# A minibinder for the cysteine pocket of Prp

A cysteine sits beside a pocket in ribosomal processing cysteine protease Prp from Fusobacteriales, the target of this 65-residue, three-helix minibinder. The structures and all effects on binding are computed predictions, not measurements.

Target sequence: MIKVTIYRKNGEITGFSGNGHANFEEYGKDIVCSAVSTAMQQAVVGILGYLKLNPKVGNRDGFLKLDLKNCKISEKNRELNAILESMYIMLKEIEKIYPKNLKIIEKEG

Starting binder: GDSPEAKARRLLRRKARAQKRLMESSNPDVAKIARFIYRQITSALENPPPAFFTKEFQAFLKELQ

Backbone model:
Amino acid sequence: MIKVTIYRKNGEITGFSGNGHANFEEYGKDIVCSAVSTAMQQAVVGILGYLKLNPKVGNRDGFLKLDLKNCKISEKNRELNAILESMYIMLKEIEKIYPKNLKIIEKEG
Amino acid sequence: GDSPEAKARRLLRRKARAQKRLMESSNPDVAKIARFIYRQITSALENPPPAFFTKEFQAFLKELQ
Repeated sequence: MIKVTIYRKNGEITGFSGNGHANFEEYGKDIVCSAVSTAMQQAVVGILGYLKLNPKVGNRDGFLKLDLKNCKISEKNRELNAILESMYIMLKEIEKIYPKNLKIIEKEG
Repeated sequence: GDSPEAKARRLLRRKARAQKRLMESSNPDVAKIARFIYRQITSALENPPPAFFTKEFQAFLKELQ
């Protein structure tokens, strides 16, 4: 199971984290975990590589975090929210299909 | 039938096709990101890595910076 936490403040996503407590079965057996990872990694690379923003990013095997709280957003708020909400929509679709493999937790902050 | 795993594979294949089209973008940042995401998806469809596998991702983040 992957746990994804979405942080929101005033309705906008301010950060997210994913922790891969996926199946402890073999490497290469969980395509659902790969779909979750891809959605979140794509958001990170879009924010860094396309929008050229500098959020705090933490990553190691089984863990990914993006934190926007101290990031200068400037004029890119609409584009940033589009990337983040698109990621959120995809994650919610996966959770609906695979409730045993993905749990989304929403928090203020 | 249409198992949850089959649905996830179909979603990833659809996303891969979109990324393959974006590789043709005249924007070099878009093309570079699309190539990375396409490779991640096609690799995962053949042999899914552990969640949030960092090796290729960290290398790409350094390339973006």

Each trial alters the running best, initially the starting binder, and is compared with it. Residues belong to the binder unless marked as the target's.

## Helix 1 and its surroundings

Trial 1. What does tryptophan in place of Leu12 do?

Result: It is predicted to impair binding greatly. Leu12 rests against target Ile31 and Ala35, whereas the variant cannot be placed reliably. The indole ring is probably too bulky here.

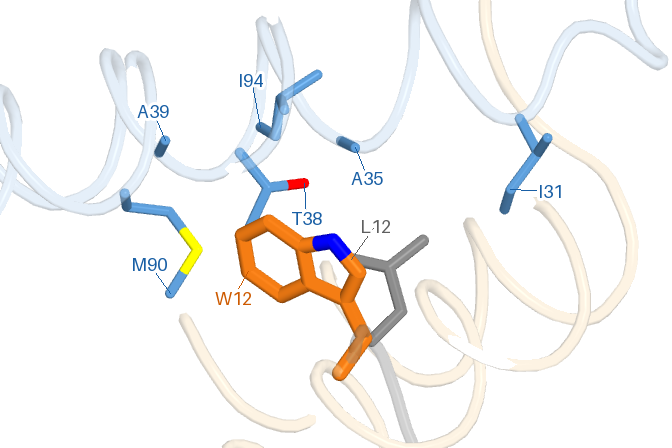
Tryptophan (orange, new) in place of Leu12 (gray, old), with target residues in blue, including Ile31, Ala35 and Met90. In every panel, a dashed line is a polar contact in that particular model; the text follows the consensus of the predictions, so the two can differ.

Trial 2. What about leucine in place of Arg9 and tyrosine in place of Phe60?

Result: Predicted binding is far weaker. Arg9 lies against target Ile31 and Phe60 against target Val45, but their replacements' contacts are uncertain. Burying tyrosine's hydroxyl could be costly, though either swap may be responsible.

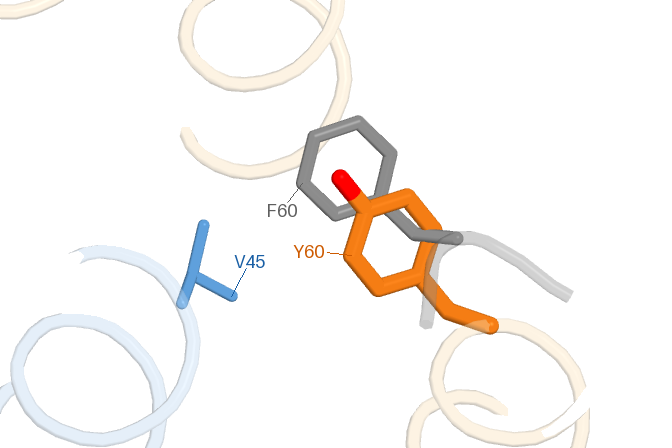
Tyrosine in place of Phe60, beside target Val45.

Trial 3. How do lysine, serine, phenylalanine and histidine fare in place of Glu5, Ala8, Leu12 and Phe60, respectively?

Result: They are expected to hurt badly. The first three original residues all meet target Ile31, and the variant finds no dependable position. Added polarity or crowding on this hydrophobic patch may contribute.

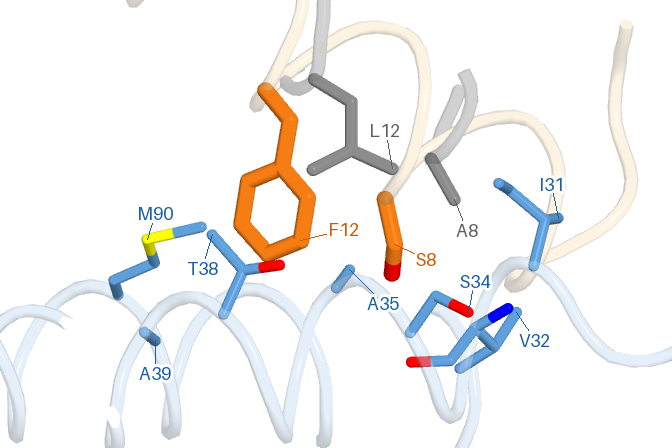
Phenylalanine in place of Leu12 and serine in place of Ala8, overlaid on the earlier pose near target Ile31 and Ala35.

Trial 4. What happens with histidine in place of Leu12?

Result: Predicted binding is much weaker. No trustworthy arrangement replaces leucine's contacts with target Ile31 and Ala35. Histidine is smaller than tryptophan, so the site may want an aliphatic shape as well as modest size.

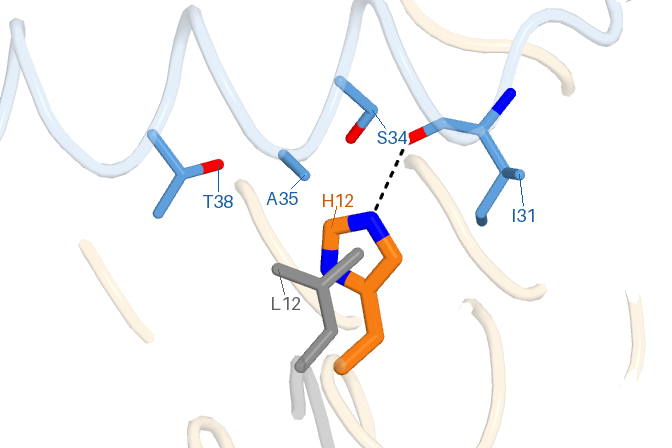
Histidine in place of Leu12, near target Ile31, Ser34, Ala35 and Thr38.

## The pocket loop and its flanking helices

Trial 5. What follows from alanine, arginine, serine and phenylalanine in place of Phe36, Ala44, Phe52 and Leu61?

Result: The set is predicted to impair binding severely, and its placement is unresolved. Phe52 fills a pocket lined by target Ile2, Val36, Met40 and Leu64, while the other three only skim the target. Serine would probably leave that pocket largely empty, but its effect is not isolated.

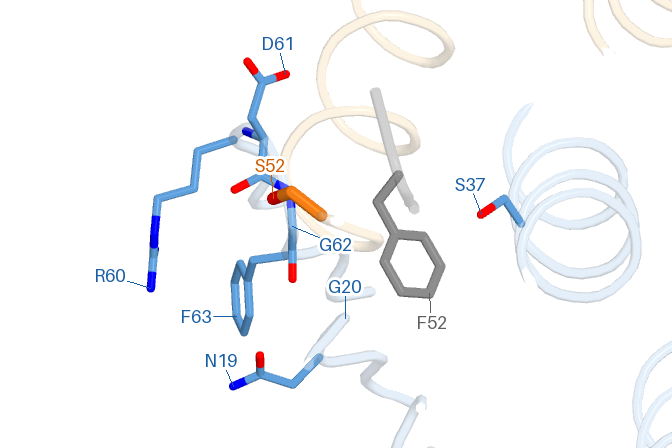
Serine in place of Phe52, overlaid on the earlier pose near target Asn19, Ser37 and Gly62.

## Around target Ile31

Trial 6. What does isoleucine in place of Ala8 do?

Result: It is predicted to improve binding greatly, and this variant replaces the starting binder as the running best. Alanine reaches only target Ile31, while isoleucine also reaches target Ile94, Ile97 and Tyr98. The branched chain appears to fill a hydrophobic gap between two target helices, outweighing Glu5's lost contact with target Ile31.

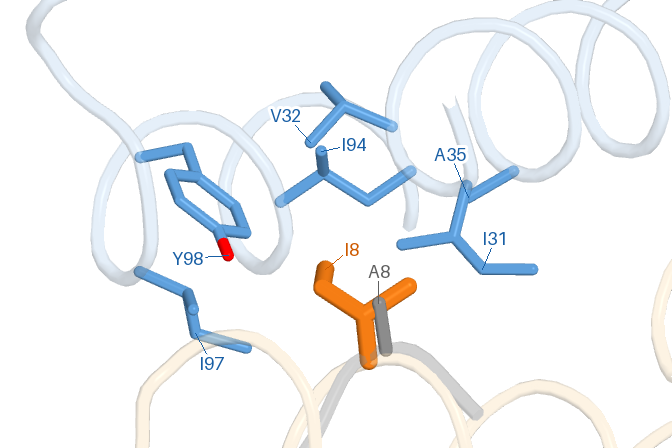
Isoleucine in place of Ala8, among target Ile31, Ile94, Ile97 and Tyr98.

Trial 7. How does isoleucine fare in place of Leu45?

Result: Predicted binding is weaker, so leucine stays. Both side chains merely graze target Ile31, and elsewhere Leu11 loses contact with target Glu93. The local contacts do not explain the decline.

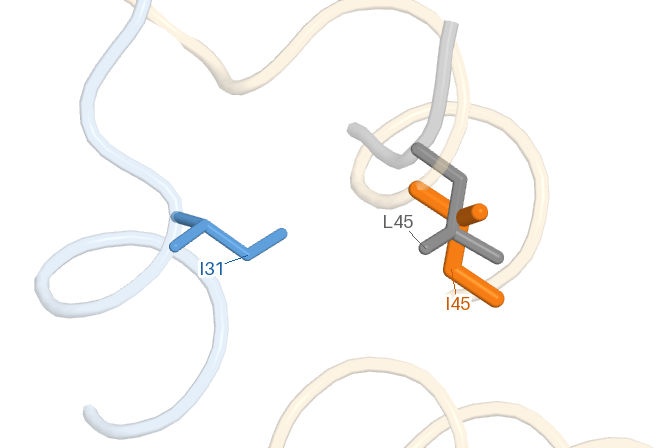
Isoleucine in place of Leu45, beside target Ile31.

Trial 8. What about leucine, lysine, serine and valine in place of Pro4, Arg14, Asn27 and Ala44?

Result: Together they are expected to hurt greatly. In the running best, Pro4 leans on target Tyr98 and Arg14 forms a salt bridge with target Glu93, while the other two make marginal contact. The variant has no reliable placement, leaving the cause open.

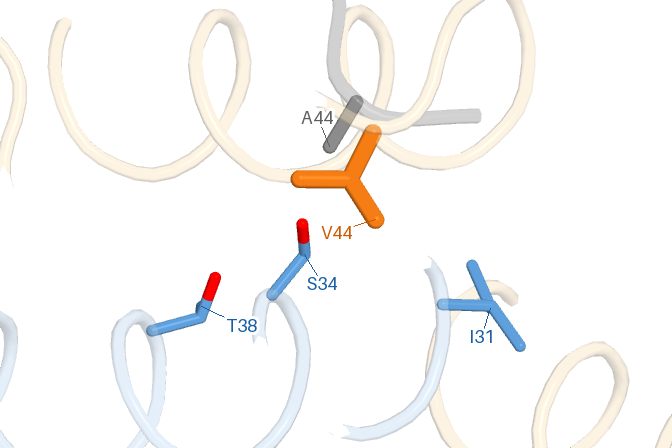
Valine in place of Ala44, near target Ile31, Ser34 and Thr38.

Trial 9. What happens with leucine, tyrosine, histidine and glutamine in place of Ile8, Leu11, Arg14 and Pro48?

Result: Predicted binding is far weaker, with the new contacts uncertain. The swaps may disturb Ile8's fit, Leu11's contact with target Met90 and Glu93, or Pro48's with target Lys29 and Asp30. Mostly neutral histidine is also unlikely to preserve Arg14's salt bridge.

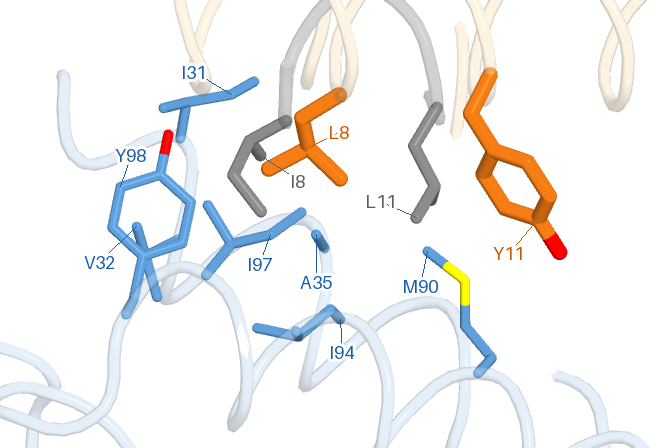
Leucine in place of Ile8 and tyrosine in place of Leu11, near target Ile31, Met90 and Ile94.

## Along the target's central helix

Trial 10. What does glutamate in place of Phe36 do?

Result: This swap alone is predicted to impair binding sharply. Phe36 only brushes target Gln41, so its contacts hardly explain why the variant lacks a clear binding position. The ring may support the binder's own fold.

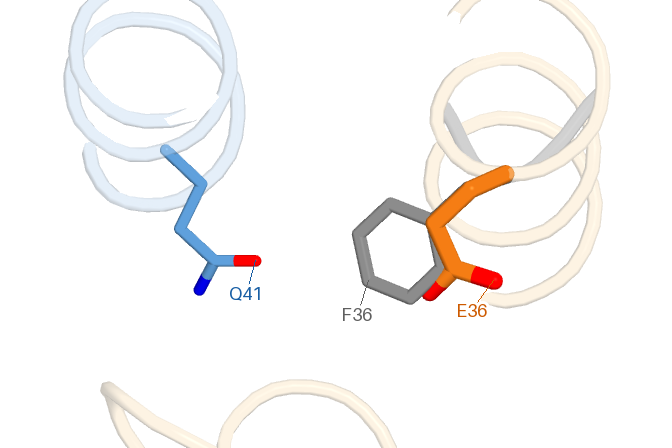
Glutamate in place of Phe36, beside target Gln41.

Trial 11. What about aspartate in place of Ala44 and isoleucine in place of Pro48?

Result: The pair is expected to hurt badly. Asp44 gains a hydrogen bond to target Ser34, but Ile48 loses proline's hold on target Lys29 and Asp30. The binder shifts, and Phe57 leaves target Val45 and Leu64. A new hydrogen bond apparently need not repay lost packing.

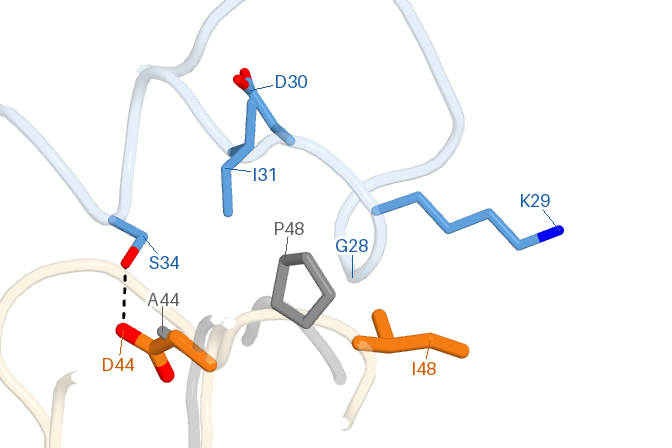
Isoleucine in place of Pro48 and aspartate in place of Ala44, near target Lys29, Asp30 and Ser34.

Trial 12. How do glutamate, aspartate, lysine and glutamate fare in place of Ile8, Gln19, Pro50 and Leu64?

Result: Predicted binding is much weaker, and no dependable complex emerges. Gln19 and Pro50 make little contact, but Ile8 occupies its hydrophobic gap and Leu64 covers target Val45 and Gly49. Burying carboxylates at those two sites is probably costly.

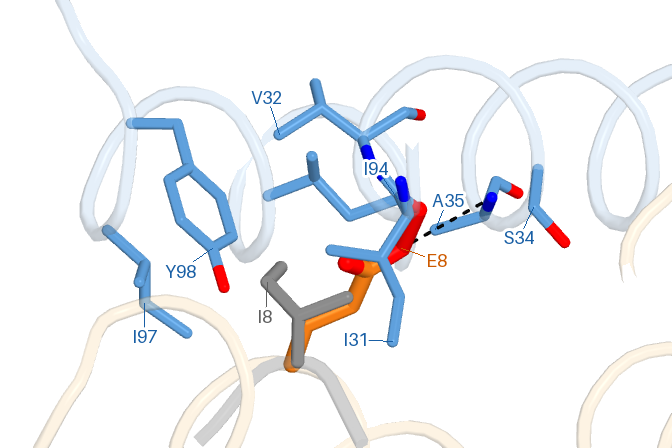
Glutamate in place of Ile8, among target Ile31, Ile94, Ile97 and Tyr98.

Trial 13. What follows from threonine in place of Ala44 and glutamine in place of Leu64?

Result: They are predicted to impair binding greatly, leaving the binder's position in doubt. Threonine may crowd target Ile31 and Ser34, which alanine just reaches, or polar glutamine may suit target Val45 less well than leucine does.

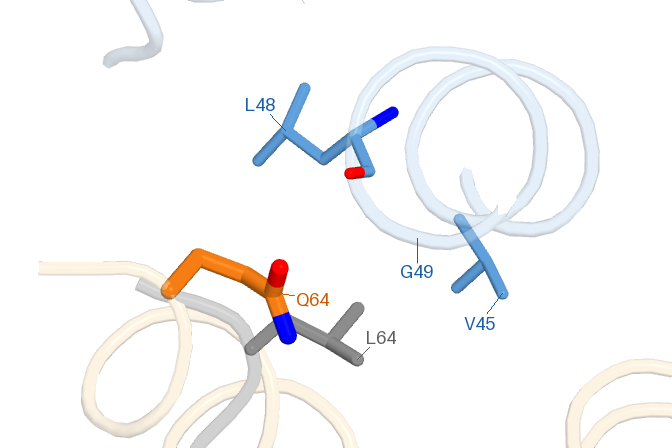
Glutamine in place of Leu64, near target Val45, Leu48 and Gly49.

## The cysteine pocket and the target's glutamine pair

Trial 14. What happens with leucine in place of Phe52 and valine in place of Leu61?

Result: Predicted binding is stronger, and both swaps join the running best. Leu52 keeps the ring's current contacts with target Ile2, Cys33 and Val36, and trades target Gly18, Met40 and Gly62 for target Asn19 and Gly20. Val61 settles against target Leu48, and Pro50 gains a backbone hydrogen bond with target Ala22. Either smaller hydrophobic side chain may let this region seat more closely.

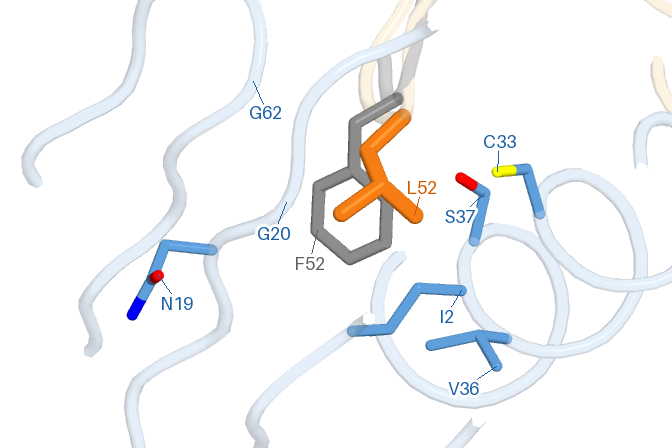
Leucine in place of Phe52, among target Ile2, Gly20, Cys33 and Val36.

Trial 15. What about leucine, phenylalanine, isoleucine and lysine in place of Ile37, Leu52, Phe57 and Gln58?

Result: The combination is expected to hurt greatly. Leu37 trades target Val45 for target Gln41, and Ile57 no longer reaches target Leu64. Hydrogen bonds also vanish, from the backbone at position 52 to target Ser37 and from position 58 to target Asp61. Earlier running bests accommodate Phe52, so the other swaps probably contribute.

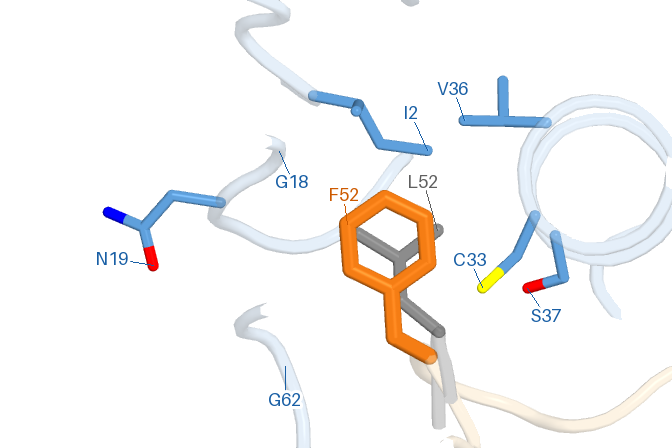
Phenylalanine in place of Leu52, among target Ile2, Gly18, Cys33 and Val36.

Trial 16. How do asparagine, methionine, glycine and aspartate fare in place of Gln19, Ile37, Pro49 and Thr54?

Result: They are expected to help, and all four are carried forward. Asn19 hydrogen-bonds to target Gln42, which Gln19 scarcely meets. Flexible Met37 keeps target Gln42 and Val45 while adding target Thr38 and Gln41. Gly49 makes only faint contact and Asp54 none that lasts, so the first two swaps seem the likelier contributors, though none is tested alone.

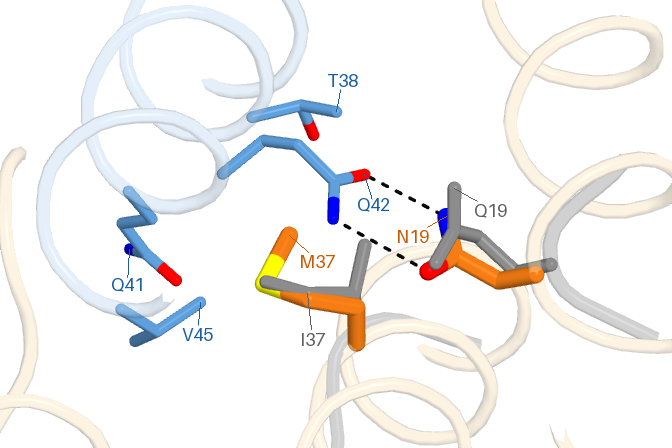
Methionine in place of Ile37 and asparagine in place of Gln19, near target Thr38, Gln41, Gln42 and Val45.

Trial 17. What follows from phenylalanine, aspartate, glycine and phenylalanine in place of Ile8, Ile41, Leu52 and Lys55?

Result: Predicted binding is far weaker. Phe8 loses target Ile97, Asp41 withdraws from target Thr38, Gly52 vacates the pocket, and Phe55 forfeits the salt bridge with target Asp61. Any of these losses could matter.

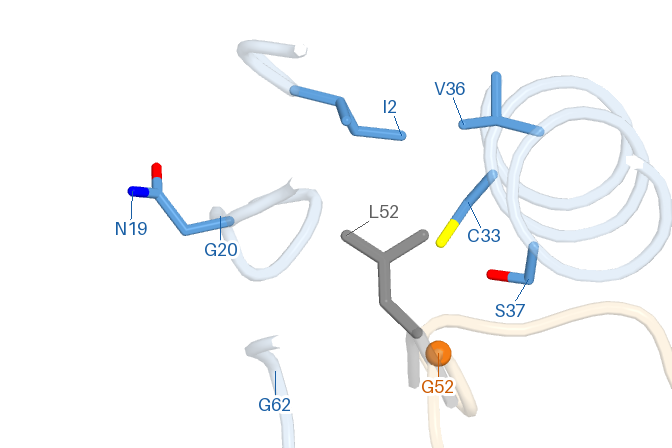
Glycine in place of Leu52, near target Ile2, Cys33, Val36 and Ser37.

## The whole interface

The best design overall comes from trial 16 and carries Ile8, Asn19, Met37, Gly49, Leu52, Asp54 and Val61. Its predicted binding is far stronger than the starting binder's, and its interface is modelled with confidence.

Final binder: GDSPEAKIRRLLRRKARANKRLMESSNPDVAKIARFMYRQITSALENPGPALFDKEFQAFVKELQ

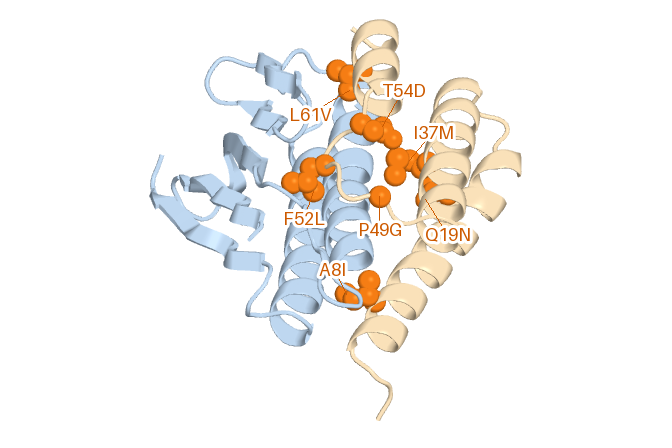
The final complex, with the target pale blue, the binder pale orange and side chains that differ from the start as orange spheres.

On helix 1, the predictions favor aliphatic side chains around target Ile31: isoleucine at position 8 and leucine at 12, each supported by single swaps. Another single swap argues for keeping Phe36.

The remaining preferences rest on contacts and combined swaps. The pocket beside target Cys33 appears to want a hydrophobic residue at position 52, with leucine in the best design. Met37, Phe57, Phe60 and Leu64 cover the target's central helix, while Asn19 supplies a hydrogen bond to target Gln42, and Lys55 and Gln58 pair with target Asp61.

The predictions disfavor rings at position 12, glutamate at 36 and isoleucine at 45. Less certainly, they advise against emptying the pocket, enlarging Ala44, replacing Pro48, or putting polar side chains at positions 8 and 64.